# Substitutions in a minibinder against a lambda repressor-like domain

The target is a lambda repressor-like DNA-binding domain from Desulfoluna.

Target sequence: MLLSAIFVDMNTPIYDKWLNSFKKVLKAQGYGAQSKLAEKVGKTVKHISDIKVERKRASLELQEEIAKALGYTYQELIALDDPVIEKEPFPNYGQVMRLPLEERAWAIARTAAEKYGITGFMSFSGGRDAKEKPELIQRFLNGEFNEEGFYKEACLFFEAMEERIKAEFAKRGF

The starting design is a 75-residue minibinder: MSELEYRMKKSVFEDFHDSEEAFDKALKIADAAIERLEDHPGETVTDEIDADGRKFRLTLRLRDGKPVVEKERLN

Modelled complex:
């Protein structure tokens, strides 16, 4: 994890990293973003456009002003182009890891279900009364998986469930 | 199939697919609710299922234009 960032940084000039990130963030902000940025940094829309298409080169000072106007420090903006962005193993990882073990297991399973748009839970919970813990929950509590591994197994279960739903709908003419 | 229809039927399948009788009954309720909610989107449709010795209350509505299906075991 730590070492990969160093090696990737050597392959792309710093200005190009800034430019790639600038274009990415500007695109993500949608229509009118270019005009708003120009206003914030005291430049014309044409000037911003010229930088974007590499007709003009932004000075270091302007690069910093643009980053600030977009909500980043200069270093943060450049880092967005690096492939070494540390990823959480699943959504809400920090909050989930603070939960007691059993609650953590259910939170992870629910997170996996939500990835596939599954809101019902009876098939995962093992049936009508839901008093028995699902097999995957029991295996996790017995130490068979770490949290990331359990999330992946739960995702496989809910992916299969989504496929079953599609097949049943097709069979019924939906 | 409309997005409303798909999402409501998917929610019904998720919880009732283990009983064809319960699923068929829940699906009829969903179909009726879809028809009513398309014309009256601010309403709430509530109905009950009795299948395989289980009783459920279904509450179907639109929240922010998106279907919400709530299911409550009664016994």

The target's site has two parts. A glycine-rich loop runs from Gly117 to Gly127, and a helical stretch from Phe157 to Arg172 mixes hydrophobic and charged side chains. Throughout, residues numbered up to 75 are the binder's, and those above 100 are the target's.

Every structure and outcome here is computed rather than measured. The starting design, our first running best, has no reliably predicted placement on the target.

## Step 1: Glu14Phe

With Glu14Phe, binding is expected to increase over the starting design. The binder now settles into a defined position, with Phe14, on helix 1, against target Ile118, Phe121, Phe157, Phe158 and Met161. This hydrophobic pocket presumably welcomes an aromatic ring, whereas burying a carboxylate would be costly. Phe14 is carried forward.

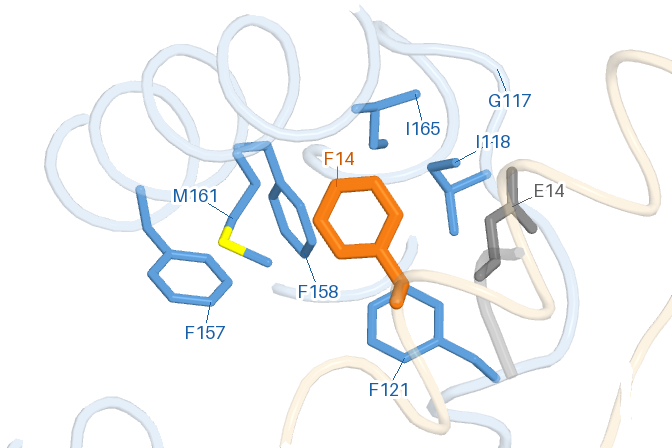
Glu14Phe near Ile118, Phe121, Phe157, Phe158 and Met161, with the old side chain gray, the new one orange and target residues blue. The close-ups each come from a single predicted structure, whose polar contacts are dashed; a bond that most other predictions lack is treated as absent in the text.

## Step 2: Val69Ile

Val69Ile probably brings a gain in predicted affinity. On strand 3, Val69 forms backbone hydrogen bonds with target Thr119 and Phe121, while Ile69 pairs with Gly120 instead. Elsewhere, binder Asp18 gains a salt bridge to Arg128. Both side chains suit a strand, and the larger may adjust how it lies along the loop. Ile69 is kept.

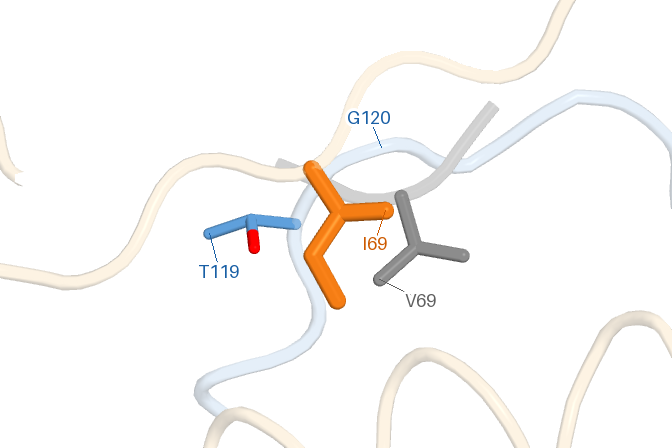
Val69Ile beside target Thr119 and Gly120.

## Step 3: Asp18Leu

With Asp18Leu in place, the modelled binder plausibly binds worse. Asp18, in a loop, pairs with the charge of target Arg128, whereas leucine only grazes Ser125 and Gly126. Hydrogen bonds from binder His17 to Arg164 and from Arg54 to the Arg128 backbone also disappear. Leucine seems to offer too little packing to repay these polar losses, so Asp18 stays.

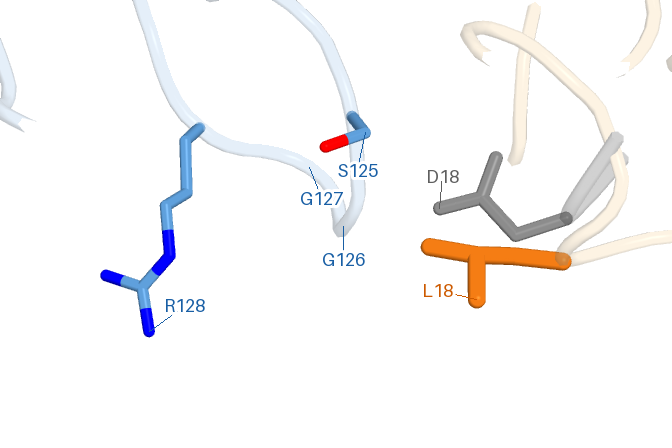
Asp18Leu near target Ser125, Gly126 and Arg128.

## Step 4: Phe13Arg

If Phe13Arg is made, the binder is predicted to bind worse. Phe13, on helix 1, rests on target Met161, Ile165 and Glu168. Arginine forms a salt bridge with Glu168, but leaves Met161 and approaches the like charge of Arg172, and the binder shifts. The new ion pair apparently cannot offset these changes. We keep Phe13.

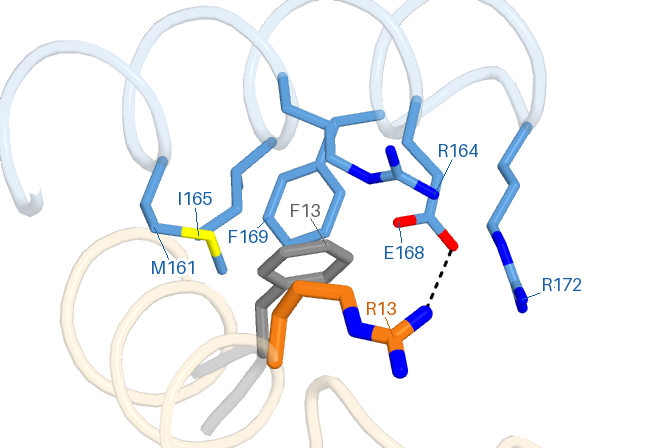
Phe13Arg facing target Met161, Ile165, Glu168 and Arg172.

## Step 5: Asp15Val

The computed effect of Asp15Val on binding is roughly neutral. Asp15, on helix 1, lies against target Met122, while valine just brushes Phe121. The binder moves, gaining contacts with Phe169 and Arg172 but losing polar links to Arg128 and Arg164. These changes may cancel, and the running best is unchanged.

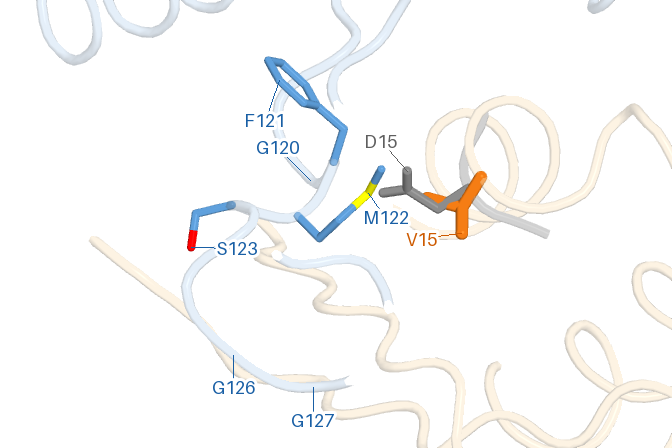
Asp15Val near target Phe121 and Met122.

## Step 6: Ser11Val, Asp15Val and Glu70Asp

Once Ser11Val, Asp15Val and Glu70Asp are combined, binding is expected to increase. On helix 1, position 11 trades hydrogen bonds to target Thr119 for hydrophobic contact with Phe121, which Val15 again only brushes. On strand 3, Asp70 hydrogen-bonds to Ser123, where Glu70 had no lasting partner.

The binder shifts and loses the Asp18 salt bridge, so that pair appears dispensable. Val15 was neutral alone, but we cannot divide the credit within this combination. All three are carried forward.

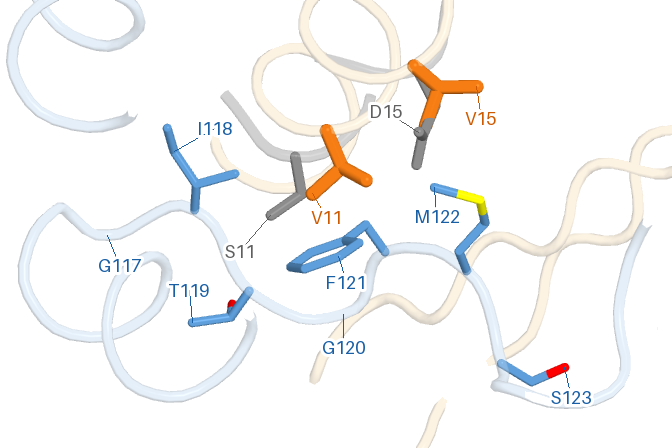
Asp15Val and Ser11Val beside target Thr119, Phe121 and Met122.

## Step 7: Phe14Glu, Val15Asp and Ile69Val

Phe14Glu, Val15Asp and Ile69Val probably cause a large loss in predicted affinity. With these starting residues restored, the binder can no longer be placed reliably. Removing Phe14 from its pocket is a likely cause, given step 1, although the strand residue paired with target Gly120 and Met122 changes too. None is kept.

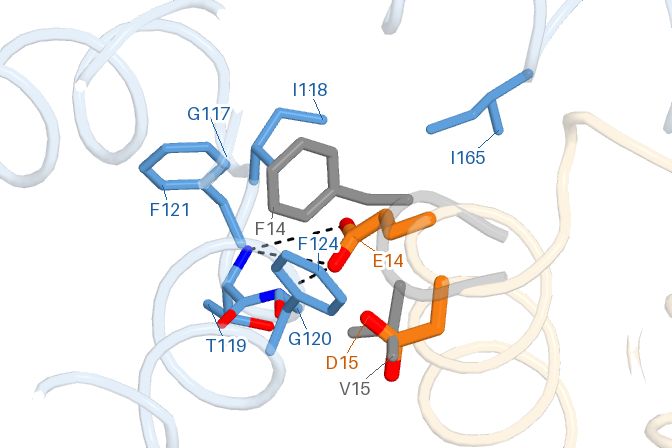
Phe14Glu and Val15Asp near target Ile118, Phe121 and Phe124.

## Step 8: Phe13Leu

With Phe13Leu, the modelled binder plausibly binds far worse. Leucine retains target Ile165 and Glu168 and reaches Phe169, but gives up Met161 and Arg164. Binder His17 also stops packing against Arg164. Hydrophobicity alone seems insufficient here, and the reach of a flat ring may matter. Phe13 stays.

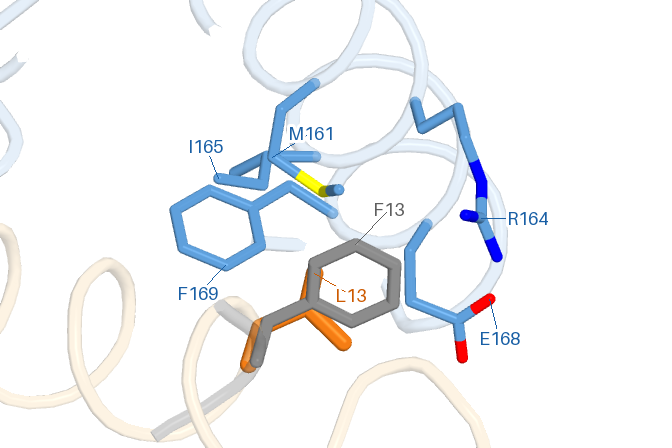
Phe13Leu against target Met161, Arg164, Ile165 and Phe169.

## Step 9: Phe13Trp

If we make Phe13Trp, binding is predicted to weaken. Tryptophan touches the same target residues as phenylalanine, but binder His17 loses its hold on Arg164 and Phe23 leaves Glu168, despite a new salt bridge from Glu20 to Arg172. The larger ring may crowd its neighbours, and it is not adopted.

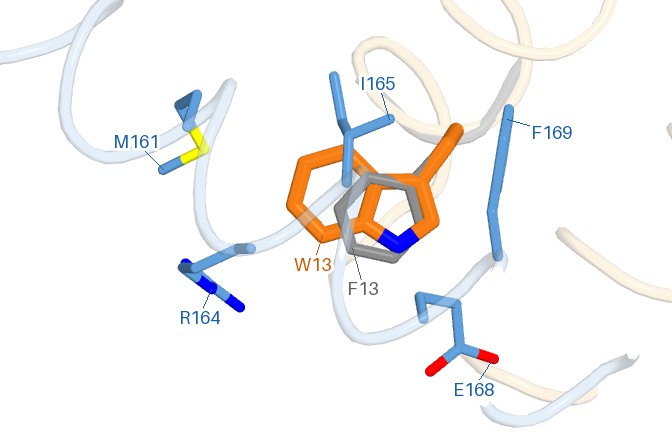
Phe13Trp against target Met161, Arg164, Ile165 and Glu168.

## Step 10: Lys10Phe

The computed effect of Lys10Phe is strongly unfavorable. Lys10, on helix 1, does two jobs: it packs against target Ile165 and Phe169, and it makes polar links, hydrogen-bonding to the Tyr116 and Gly117 backbone and pairing with Glu162. Phenylalanine touches Ile118, Glu162 and Ile165, but has no charged tip, which probably costs it the tie between the target's loop and helix. Lys10 is retained.

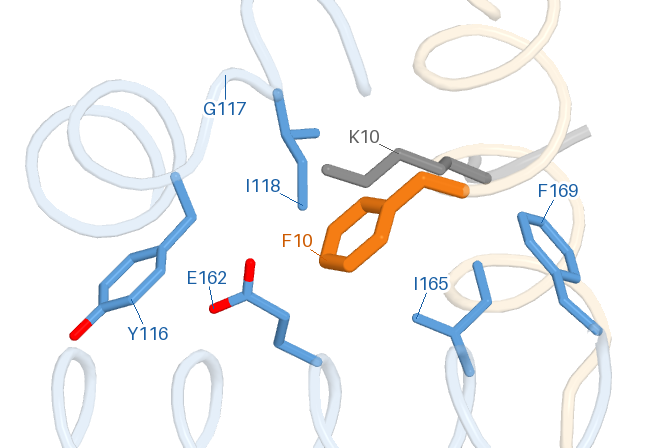
Lys10Phe among target Tyr116, Gly117, Glu162 and Ile165.

## Step 11: Lys9Arg, Phe14Asp and Phe23Trp

With Lys9Arg, Phe14Asp and Phe23Trp, binding is expected to fall sharply. Arg9, on helix 1, keeps lysine's contacts with target Phe169 and Phe174. Trp23, on helix 2, holds Glu168 and exchanges Arg172 for Arg164. Asp14 loses the pocket's aromatic residues and hydrogen-bonds to the Thr119 backbone.

The binder shifts, breaking the Lys10 salt bridge. Charge at position 14 is the likeliest culprit, though it is not tested alone here. The set is dropped.

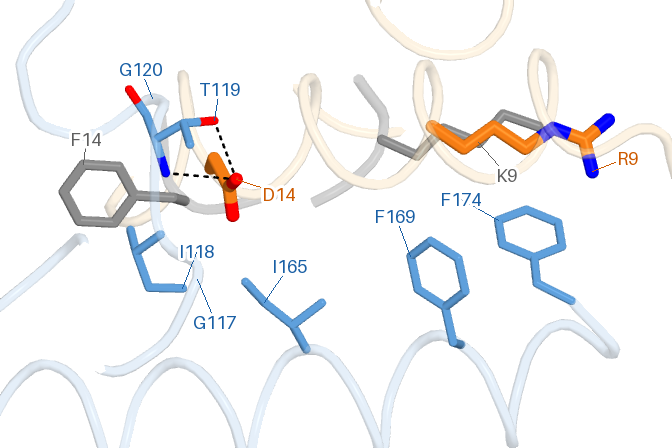
Phe14Asp and Lys9Arg with target Ile118, Thr119, Phe169 and Phe174.

## Step 12: Lys9Ile, Leu27Ile and Asp70Tyr

Lys9Ile, Leu27Ile and Asp70Tyr probably bring a large loss in predicted affinity. Beforehand, Lys9 touches target Phe169 and Phe174, Leu27 on helix 2 touches Arg172 and Phe174, and Asp70 bonds to Ser123. Afterwards no dependable complex emerges, so contacts cannot tell us which substitution is responsible. The running best stands.

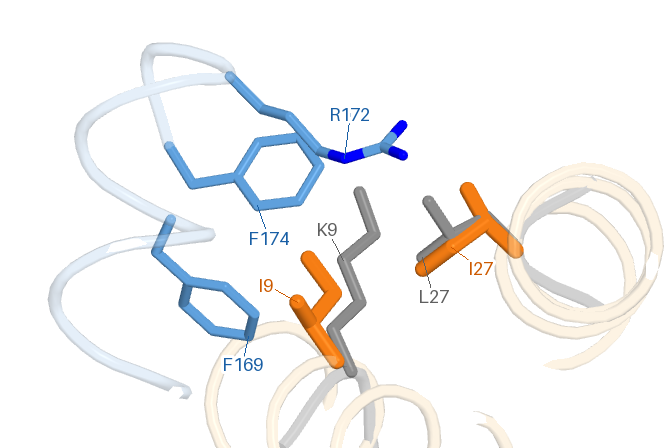
Lys9Ile and Leu27Ile, overlaid on the earlier design's pose, near target Phe169, Arg172 and Phe174.

## Step 13: Lys10Phe, Val11Ala and Glu72Leu

With Lys10Phe, Val11Ala and Glu72Leu in place, the modelled binder plausibly binds far worse. Phe10 again lacks lysine's polar links, and the short Ala11 no longer reaches target Phe121. Position 72, on strand 3, has no persistent contact either way. Step 10 suggests that Lys10Phe could suffice for the loss, and its companions do not rescue it. All are discarded.

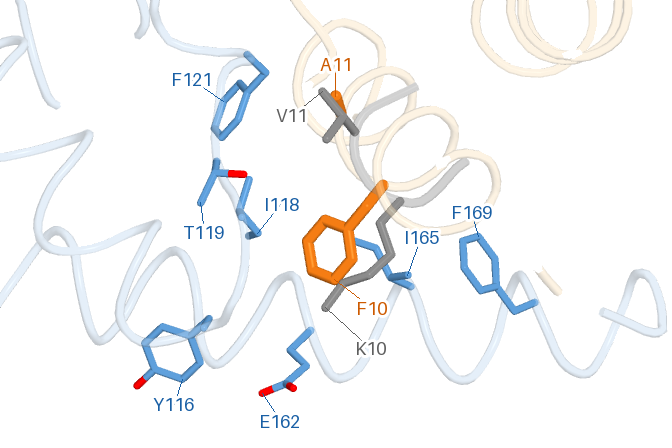
Lys10Phe and Val11Ala near target Ile118, Phe121, Glu162 and Ile165.

## Step 14: Val11Leu

If Val11Leu is made, the binder is predicted to bind about equally well. Leucine keeps target Phe121 and adds Thr119 and Gly120. Either aliphatic side chain seems adequate, a reminder that extra contact need not improve a design. Val11 stays.

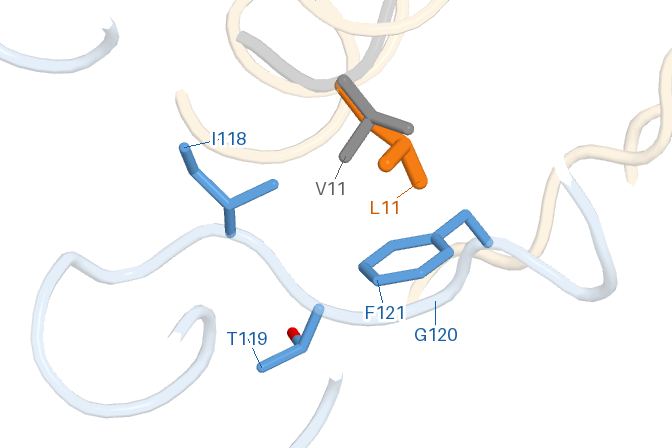
Val11Leu beside target Thr119, Gly120 and Phe121.

## Step 15: Lys9Arg, Phe13Ala and Val68Ile

The computed effect of Lys9Arg, Phe13Ala and Val68Ile is unfavorable. Arg9 preserves lysine's contacts, and Ile68, on strand 3, turns a glancing touch on target Gly120 into packing. Ala13 retains only Ile165, and His17 again loses its packing with Arg164. Removing the ring is a reasonable explanation, though it is not isolated, and the contacts do not explain why this set fares less badly than Phe13Leu. None is kept.

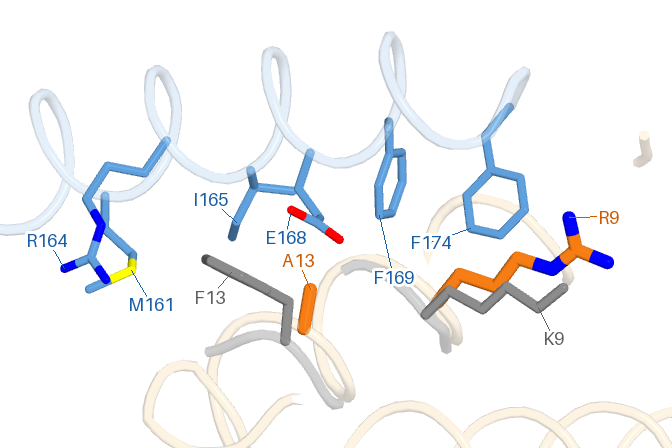
Phe13Ala and Lys9Arg along target Met161, Ile165, Phe169 and Phe174.

## Step 16: Lys9Asn

Once Lys9Asn is introduced, binding is expected to increase greatly. The shorter, neutral asparagine keeps target Phe169 but releases Phe174. Farther along helix 1, Val11 gains Thr119 and Gly120, and Phe14 gains Phe124, while binder Leu27 loses Arg172. The helix may seat more closely against the loop, although the contacts at position 9 do not account for so large a gain. Asn9 is carried forward.

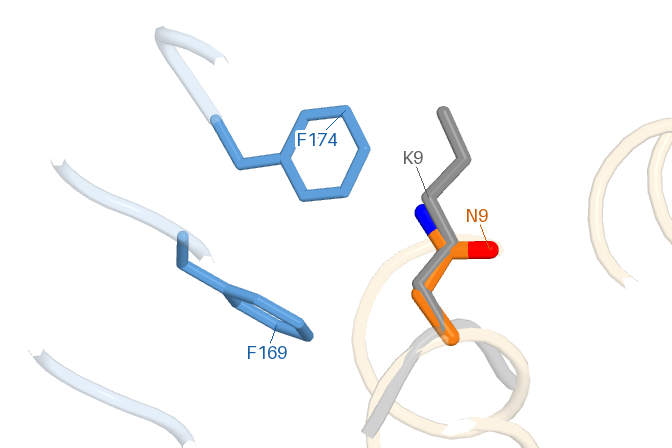
Lys9Asn beside target Phe169 and Phe174.

## Step 17: Arg73Ala

Arg73Ala probably gives a gain in predicted affinity. On strand 3, alanine gives up arginine's salt bridge to target Glu132 and touches Asp129, while the backbone hydrogen bonds to Ser125 and Gly127 survive. Binder Arg54 now pairs with Asp129 and lies against Arg128, despite the like charge. Trimming the long side chain may let this edge rearrange. Ala73 is kept.

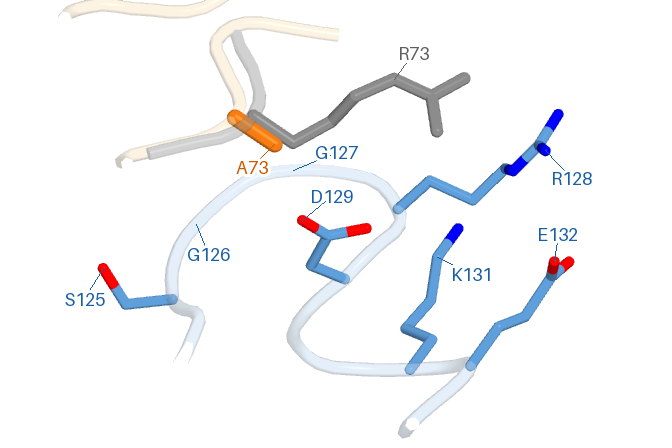
Arg73Ala near target Ser125, Gly127, Asp129 and Glu132.

## Step 18: Phe14Tyr

With Phe14Tyr, the modelled binder plausibly binds far worse. Tyrosine touches the same pocket residues, though binder Val11 loses Phe121 and Arg54 leaves Arg128. The pocket contacts alone do not explain the drop, but burying a hydroxyl without a hydrogen-bond partner is a likely cost. Phe14 stays.

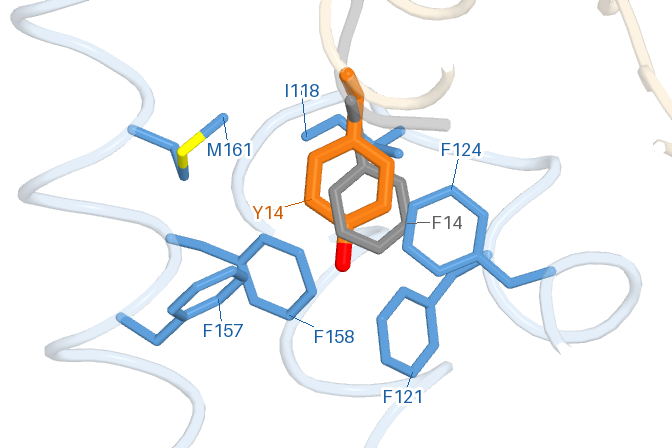
Phe14Tyr among target Ile118, Phe121, Phe124, Phe157, Phe158 and Met161.

## What this target wants from a binder

The overall best design comes from step 17. It carries Lys9Asn, Ser11Val, Glu14Phe, Asp15Val, Val69Ile, Glu70Asp and Arg73Ala, has a confidently modelled interface, and is predicted to bind far better than the start.

Final sequence: MSELEYRMNKVVFFVFHDSEEAFDKALKIADAAIERLEDHPGETVTDEIDADGRKFRLTLRLRDGKPVIDKEALN

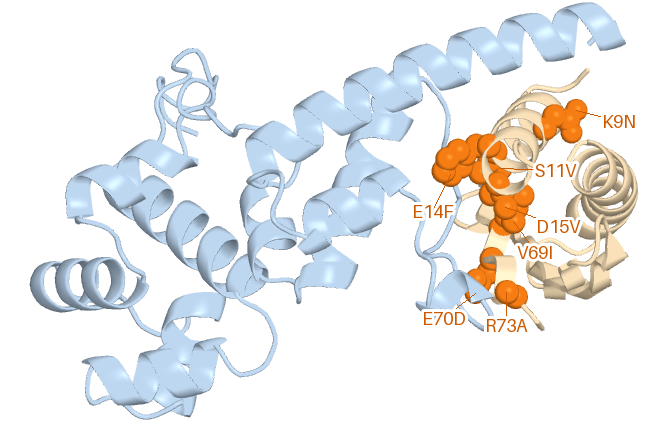
The final complex, with the target pale blue, the binder pale orange and side chains that differ from the start as orange spheres.

The predictions favor an interface anchored on helix 1. Position 14 calls for phenylalanine in the hydrophobic pocket between the target's loop and helix. Position 13 also prefers phenylalanine, spanning Met161, Arg164, Ile165 and Glu168, and every variant replacing it disturbs the contact between binder His17 and Arg164. Position 10 suits lysine, which links Glu162 to the target backbone. Around these anchors, asparagine is favored over lysine at position 9, and valine or leucine serves at position 11.

Strand 3 holds the target loop largely through backbone hydrogen bonds, with isoleucine preferred at position 69 and alanine at position 73.

The predictions discourage charge or a hydroxyl at position 14, a smaller, larger or charged residue at position 13, phenylalanine at position 10 and leucine at position 18. They also suggest judging each salt bridge in context, since a design can gain one and fare worse, or lose one and fare better.